# Substitutions in a nanobody against a Culicoidibacter larvae thioredoxin family protein

The target, a thioredoxin family protein from Culicoidibacter larvae: MKNKIVIITNKLPIIILIRSIRRSKIMQTFNEQDAKDYISEHERVVIYVTTPFCGVCQSVKPLIGILAEAMEDVRFGEINLNLTPDLAKRYQISGAPTLLQFTYGELVQRVENFQNITQLYTTLERGFLK

The starting nanobody: QVQLVESGGGLVQAGGSLRLSCAVSGRLGSIGSMGWFRQAPGKEREFVATIGWGSGSTLYADSVKGRFTISRDTAKNMVFLQMNSLKIEDTALYYCAVDVLVPEGGRLDEEFVDYWGQGTQVTVSS

Co-folded model of the target and the binder:
């Protein structure tokens, strides 16, 4: 009996479904003033801090793109640390890569460990609950 | 171009009151906080008061606490400073200030102020 189209109704692993439906989000790179405006204009913001020619930053960037897609209510953006001296001084950013997490324009935390995307997601999610 | 326009300064007797106003004109993205600084003759500019733009939270310098009140009108992008029980030592040039970011701890830091007004003079006489 083969007249029925089998509809896959089980809950597919979210990671597989996400990869089959969409590409990683492209993060906007901001200059310093635009980054400040972005941080202050949105409820939940994560800023990915990079430098030019940073191999680790390039390796981590796809993971940040996955987080941006998974965290739909969070605005993700990117800055070049060498071109953002006021932000570097204000938030005591010592190097790249770094994530800066903001709620209502206020710094929640700095994240510098990028080895585990599940842990990174949990870290950011817990930061937004405070 | 962004401009901060202060008004309300003037000459007042000790014990009197003044209300300062500051309006933001031009294209400003967001405001994290606004506040007031002052500079007396021969002294460094000092913090007076801050108001968080979204939160409405306020912070005052110890020297003005209880006498000055900061408030805001978010629809008109204005901030106000009600100054009561004025003292001769309150004599200064008063500057409106904007930080597009929320200051950690709630206090405007002069180093991170994005926009300054030209100042309005307050003179308190005996």
């Amino acid at each position: 009996m083969k007249n029925k189209i089998v509809i896959i109704t089980n809950k597919l692993p979210i990671i597989i479904l996400i990869r089959s439906i969409r590409r990683s989000k492209i993060m906007q790179t901001f200059n310093e003033q635009d980054a400040k405006d972005y941080i202050s204009e949105h409820e939940r913001v994560v800023i990915y801090v990079t430098t030019p020619f940073c191999g680790v930053c390039q390796s981590v960037k796809p993971l940040i793109g996955i987080l941006a897609e998974a965290m739909e209510d969070v605005r993700f953006g990117e800055i070049n640390l060498n071109l953002t001296p006021d932000l570097a001084k204000r938030y005591q950013i010592s190097g790249a890569p770094t994530l800066l997490q903001f709620t209502y324009g206020e710094l929640v935390q700095r994240v510098e460990n990028f080895q585990n995307i599940t842990q990174l997601y949990t870290t950011l999610e817990r930061g937004f609950l405070k | 171009q962004v401009q901060l326009v202060e008004s309300g300064g003037g000459l007042v007797q000790a014990g009197g009151s003044l209300r300062l106003s500051c309006a933001v004109s031009g294209r400003l993205g967001s405001i994290g906080s606004m506040g007031w600084f002052r500079q007396a003759p021969g002294k460094e500019r000092e913090f007076v008061a801050t108001i968080g733009w979204g939160s409405g939270s306020t912070l005052y310098a110890d020297s003005v606490k209880g006498r000055f009140t900061i408030s805001r009108d978010t629809a008109k992008n204005m901030v106000f400073l009600q100054m009561n029980s004025l003292k001769i030592e309150d004599t200064a040039l008063y500057y409106c200030a904007v930080d597009v970011l929320v200051p950690e701890g709630g206090r405007l830091d002069e180093e991170f102020v994005d926009y300054w007004g030209q100042g309005t003079q307050v003179t308190v006489s005996s």

The site is mostly helical, spanning target Gln33 to Glu41 and Asp86 to Tyr91, with loop residues including His42, Tyr104 and Gly105 and the strand residue Glu106 alongside. Numbering runs sequentially along each chain and follows no antibody scheme. Every structure and outcome here is computed, and none is measured.

The nanobody initially meets the site through Ser30 in CDR1 and a run of CDR3 residues. Each design is compared with the parent sequence, meaning the best so far.

## Design 1

Asparagine goes in place of Ser30, which rests on target Ser40, and leucine in place of Phe112, which lies against target Lys89 and Arg90 and hydrogen-bonds to the latter through the backbone. The design ranks worse, with no reliable pose. Leucine may cover those long side chains less well than a ring, but either substitution could be responsible.

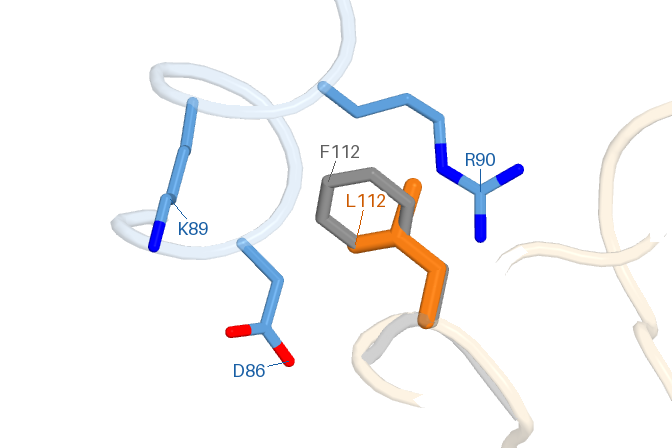
Leucine in place of Phe112, overlaid on the parent pose near Asp86, Lys89 and Arg90, with old side chains gray, new ones orange and target residues blue. These views use one predicted model apiece and draw its polar contacts as dashes; only those that persist from model to model count as bonds in the text.

## Design 2

Tryptophan in place of Ser30, the contact with target Ser40, comes with serine in place of Ile31, which has no stable partner. The calculation favors the pair, and it becomes the parent sequence. Trp30 forms a backbone-to-backbone hydrogen bond with target Ser40 and lies against Glu41, His42 and Tyr104, while Ser31 meets target Ser40 and Gly105. A broad ring beside a small residue plausibly lets CDR1 settle closer.

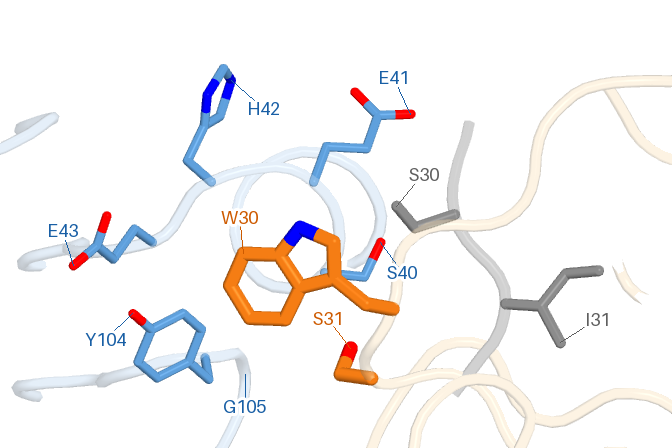
Tryptophan in place of Ser30 and serine in place of Ile31, with the old binder overlaid on the new pose near target Ser40 to Glu43, Tyr104 and Gly105.

## Design 3

Glycine goes in place of Trp30, proline in place of Glu111, alanine in place of Phe112 and phenylalanine in place of Asp114. Trp30 holds the CDR1 contacts just described, Phe112 covers target Lys89 and Arg90, and the two acids pair with target Lys89 and Lys36, respectively. Predicted binding is far weaker, and no dependable pose emerges. Losing rings and salt bridges together probably removes too much support.

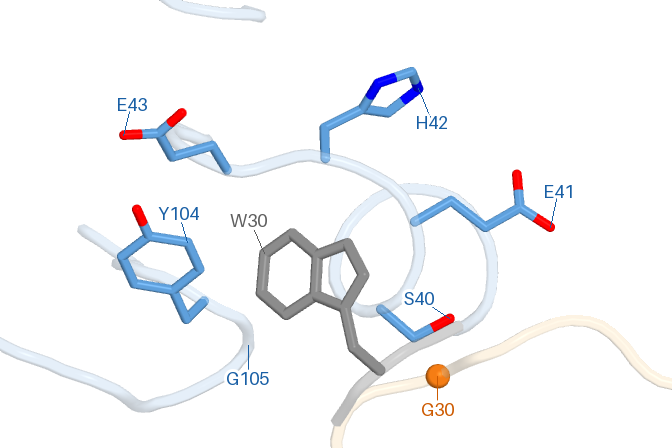
Glycine in place of Trp30, overlaid on the parent pose near target Ser40 to Glu43, Tyr104 and Gly105.

## Design 4

Here glycine is in place of Glu111, the salt-bridge partner of target Lys89, and valine in place of Tyr115, which grazes target Gln33. This underperforms in silico. Neither new residue keeps a stable contact, and the lost charge pair is the likelier cause, though it is not isolated.

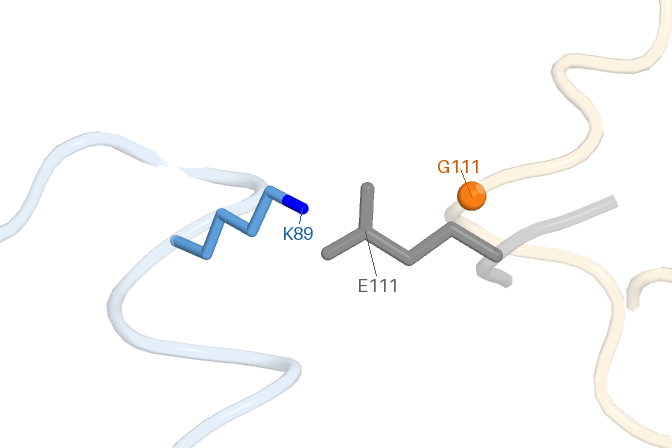
Glycine in place of Glu111, beside target Lys89.

## Design 5

The sole substitution is tyrosine in place of Leu101, which nestles among target Lys36, Ile39, Arg90 and Tyr91. It ranks far worse and cannot be placed with confidence. Those residues appear to form a snug hydrophobic pocket, partly from the carbon stems of lysine and arginine, that suits leucine better than a long, hydroxyl-tipped ring.

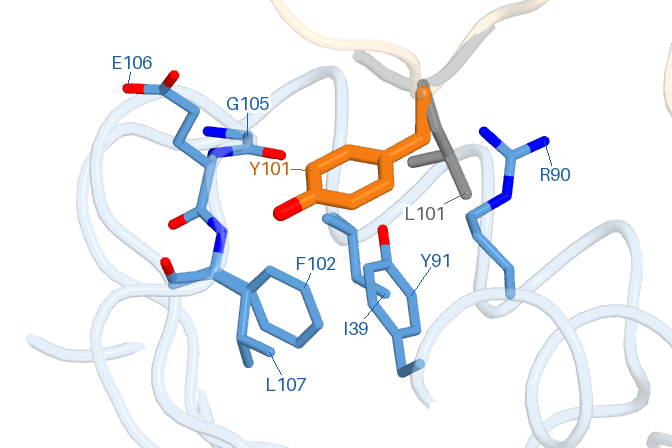
Tyrosine in place of Leu101, overlaid on the parent pose near target Ile39, Arg90, Tyr91, Phe102 and Gly105 to Leu107.

## Design 6

Serine in place of Trp30 alters the residue touching target Ser40 to His42 and Tyr104, and proline in place of Val100 alters a contact with target Lys36. The ranking is essentially unchanged, so the parent stays. Both new residues only skim the target, but binder Ser31 takes over the backbone hydrogen bond to Ser40 and binder Val102 gains target Gly105, which may compensate.

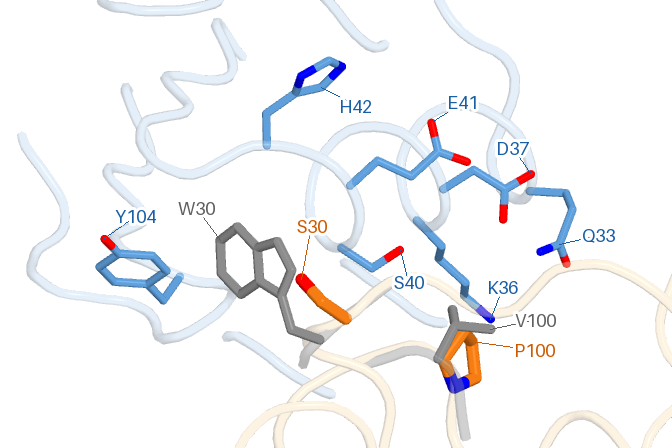
Serine in place of Trp30 and proline in place of Val100, near target Gln33, Lys36, Asp37, Ser40 to His42 and Tyr104.

## Design 7

Phenylalanine goes in place of the pocket residue Leu101, and leucine in place of Phe112, which covers target Lys89 and Arg90. The exchange is strongly disfavored by the calculation, leaving no credible pose. A ring may crowd the pocket even without a hydroxyl, although Leu112 could contribute.

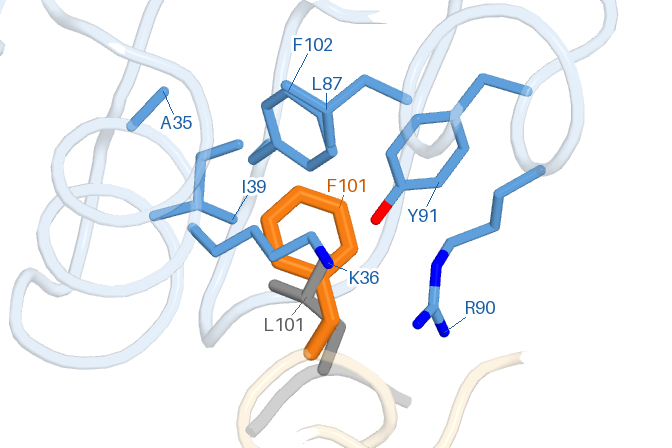
Phenylalanine in place of Leu101, overlaid on the parent pose near target Ala35, Lys36, Ile39, Leu87, Arg90, Tyr91 and Phe102.

## Design 8

Isoleucine goes in place of Val102, which leans on target Glu106. The substitution is predicted to stabilize the complex and is carried forward. Ile102 has the same partner, so its extra carbon may simply cover the glutamate's stem more fully.

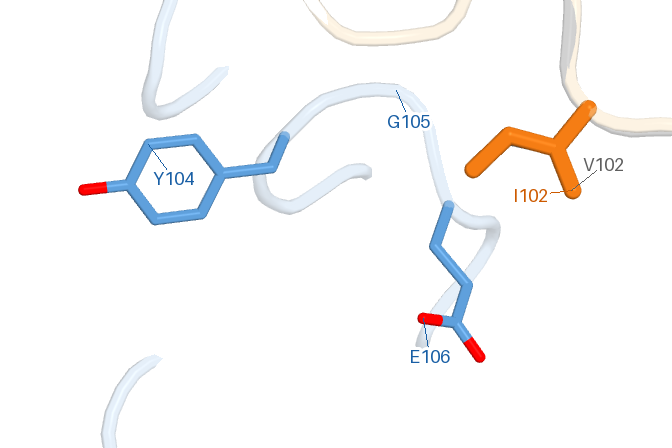
Isoleucine in place of Val102, beside target Tyr104, Gly105 and Glu106.

## Design 9

This design has glutamate in place of Asp99, alanine in place of Leu101, asparagine in place of Phe112 and phenylalanine in place of Asp114. The original acids pair with target Arg90 and Lys36, Leu101 fills the pocket, and Phe112 touches target Asp86, Lys89 and Arg90. It underperforms badly in silico and has no trustworthy pose. An underfilled pocket, a missing ring and disturbed salt bridges could all contribute.

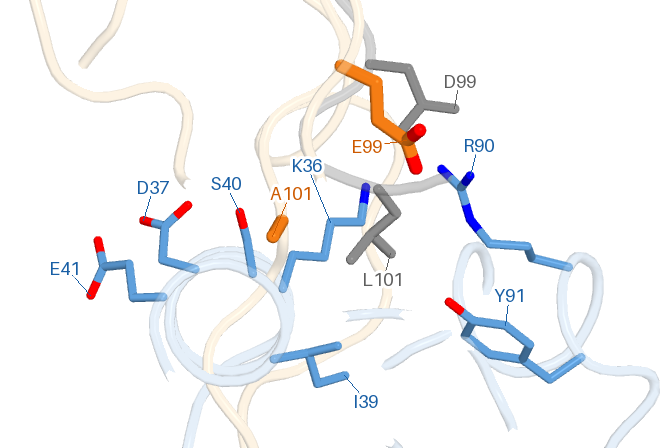
Alanine in place of Leu101 and glutamate in place of Asp99, overlaid on the parent pose near target Lys36, Asp37, Ile39 to Glu41, Arg90 and Tyr91.

## Design 10

Alanine is tried in place of Gly32, which brushes target Ser40. Predicted binding is about the same, and the parent is retained. Ala32 touches Ser40 just as lightly, and binder Leu101 now reaches it too. A methyl group seems to fit without adding much.

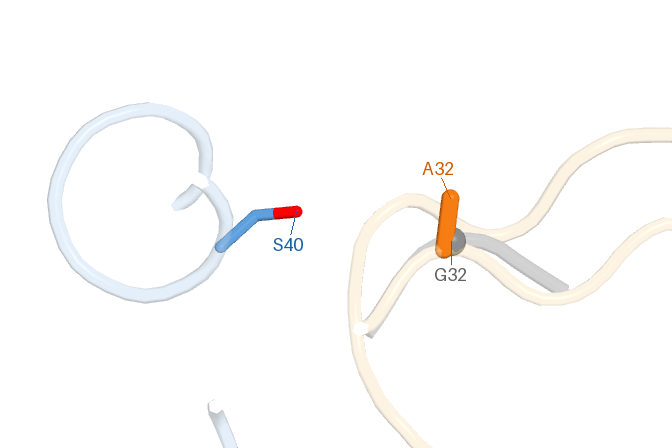
Alanine in place of Gly32, beside target Ser40.

## Design 11

The binder takes threonine in place of Ser33, serine in place of Gly54 in CDR2, proline in place of Glu104 and arginine in place of Tyr115. Of the old residues, only Tyr115 reaches the target, faintly, at Gln33. The design outperforms the parent in silico and replaces it. Pro104 alone among the new residues makes a stable contact, with target Arg90, while binder Phe112 loses its backbone hydrogen bond there. Proline may add packing and stiffen CDR3, but the credit belongs to the set.

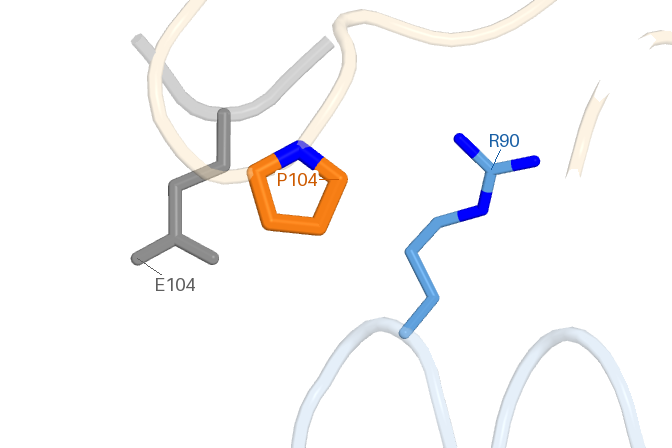
Proline in place of binder Glu104, beside target Arg90.

## Design 12

Serine goes in place of Arg27, which has no lasting target contact, and alanine in place of Pro103, which grazes target Arg90. The result ranks far worse. The contacts are unchanged and do not explain it, though proline may help hold CDR3 in shape.

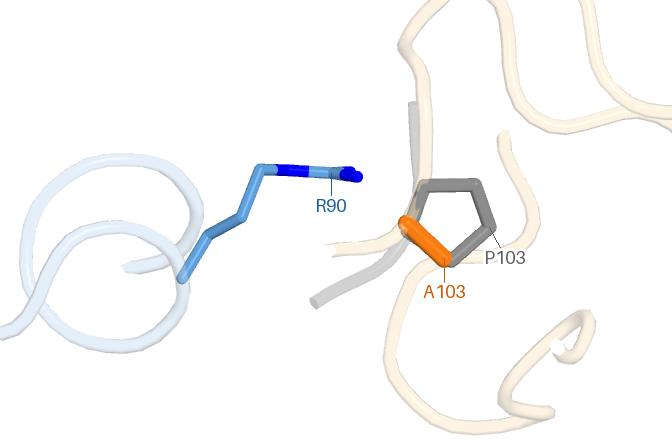
Alanine in place of Pro103, beside target Arg90.

## Design 13

Serine goes in place of Trp30, which touches target Ser40 to His42 and Tyr104, and isoleucine in place of Ser31, which touches target Ser40 and Gly105. This reversal of design 2 is predicted to destabilize the complex greatly. Ser30 only skims Ser40 and Ile31 loses contact, although binder Ile102 gains target Gly105 and Phe112 recovers its hydrogen bond to Arg90. Ser30 was tolerated in design 6, so the difference may be that Ser31 is no longer there to take over the bond to Ser40.

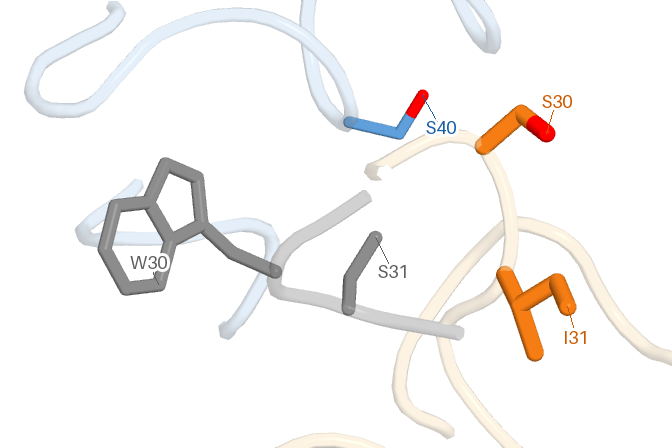
Serine in place of Trp30 and isoleucine in place of Ser31, with the old binder overlaid on the new pose near target Ser40.

## Design 14

Glycine goes in place of Asp114, which forms a salt bridge with target Lys36 but also sits near the like-charged target Asp86. Predicted binding is much weaker, and the pose becomes uncertain. The salt bridge apparently outweighs any repulsion, and glycine may also loosen the base of CDR3.

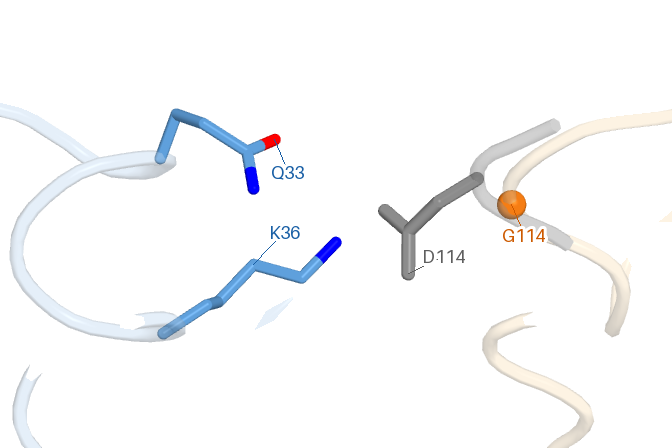
Glycine in place of Asp114, overlaid on the parent pose near target Gln33 and Lys36.

## Design 15

Asparagine goes in place of Gly29, and valine in place of each of Ser31, Leu101 and Ile102. The first two old residues border target Ser40, with Ser31 also on Gly105, while Leu101 occupies the pocket and Ile102 meets target Glu106. The calculation strongly disfavors the combination and finds no reliable pose. Valine may be too short for the pocket, and the gain from design 8 is presumably lost, but the effects cannot be separated.

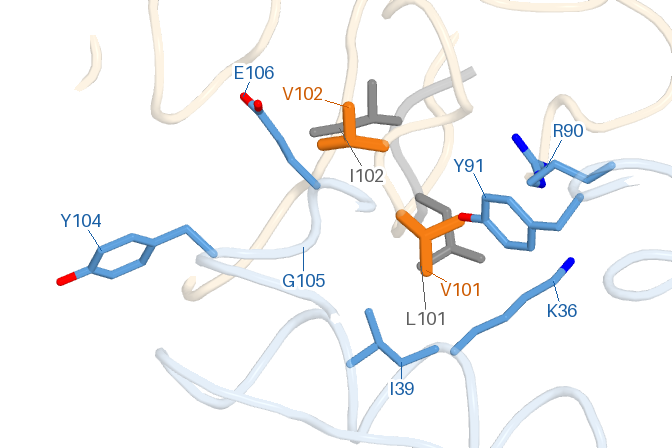
Valine in place of Leu101 and Ile102, near target Lys36, Ile39, Arg90, Tyr91 and Tyr104 to Glu106.

## Design 16

Lysine in place of Arg27, which lacks a stable partner, accompanies phenylalanine in place of Ile102, which rests on target Glu106. The design ranks better and becomes the parent sequence. Phe102 spreads over target Gly105 and Glu106 and makes a backbone hydrogen bond to Arg90. Lys27 grazes target Glu41, while binder Ser31 loses its packing against Ser40. Glycine leaves room for a flat ring, making Phe102 the likelier, though unproven, source of the gain.

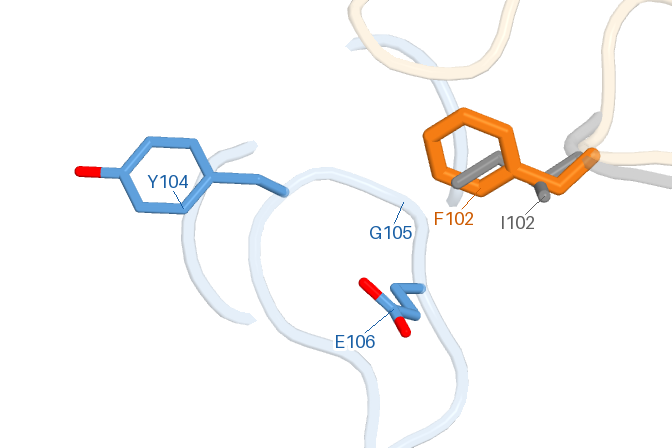
Phenylalanine in place of Ile102, beside target Tyr104, Gly105 and Glu106.

## Design 17

Serine goes in place of Gly29, which lightly touches target Ser40 and Glu41, and proline in place of Leu101 in the pocket. The design underperforms severely in silico, with no convincing pose. Proline lacks leucine's reach and constrains the backbone, a plausible cause, although Ser29 may share the blame.

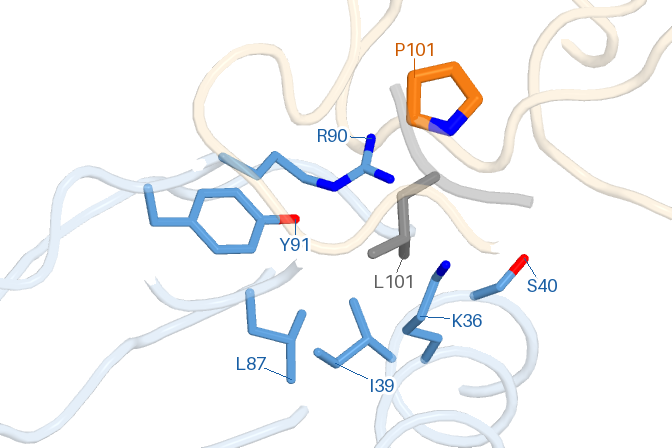
Proline in place of Leu101, overlaid on the parent pose near target Lys36, Ile39, Ser40, Leu87, Arg90 and Tyr91.

## Design 18

Arginine goes in place of Gly32, a faint contact with target Ser40. It ranks far worse, and the nanobody cannot be positioned confidently. Since alanine was tolerated, the likely trouble is arginine's bulk or charge rather than any strict need for glycine.

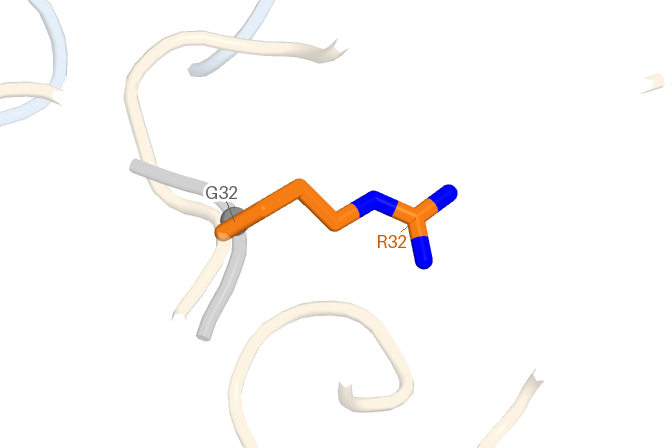
Arginine in place of Gly32, with no target residue near enough to be drawn.

## The resulting nanobody

Design 16 is the best overall, ranking far better than the start, with a confidently predicted interface. It carries Lys27, Trp30, Ser31, Thr33, Ser54, Phe102, Pro104 and Arg115.

Its sequence: QVQLVESGGGLVQAGGSLRLSCAVSGKLGWSGTMGWFRQAPGKEREFVATIGWSSGSTLYADSVKGRFTISRDTAKNMVFLQMNSLKIEDTALYYCAVDVLFPPGGRLDEEFVDRWGQGTQVTVSS

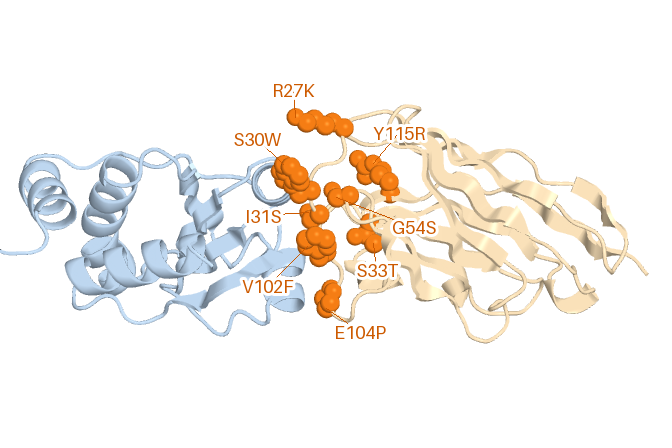
The final complex, with the target pale blue, the binder pale orange and side chains that differ from the start as orange spheres.

## What this target wants

The predictions favor leucine at binder position 101, amid target Lys36, Ile39, Arg90 and Tyr91. Every design with a ring or a shorter residue there ranks far worse, though only tyrosine is tested alone. Around it they favor the binder acids Asp99, Glu111 and Asp114, paired with target Arg90, Lys89 and Lys36, with the clearest evidence for Asp114.

They also favor a large hydrophobic residue at binder position 102 over target Gly105 and Glu106, and Phe112 against target Asp86, Lys89 and Arg90. Binder prolines 103 and 104 appear worth keeping, though neither is tested alone. In CDR1, the preferred pairing is Trp30 with Ser31, both hydrogen-bonded to target Ser40, and position 32 is best kept small. The calculations argue against reshaping the leucine, removing the acids, trimming Phe112 or crowding CDR1 at positions 31 and 32.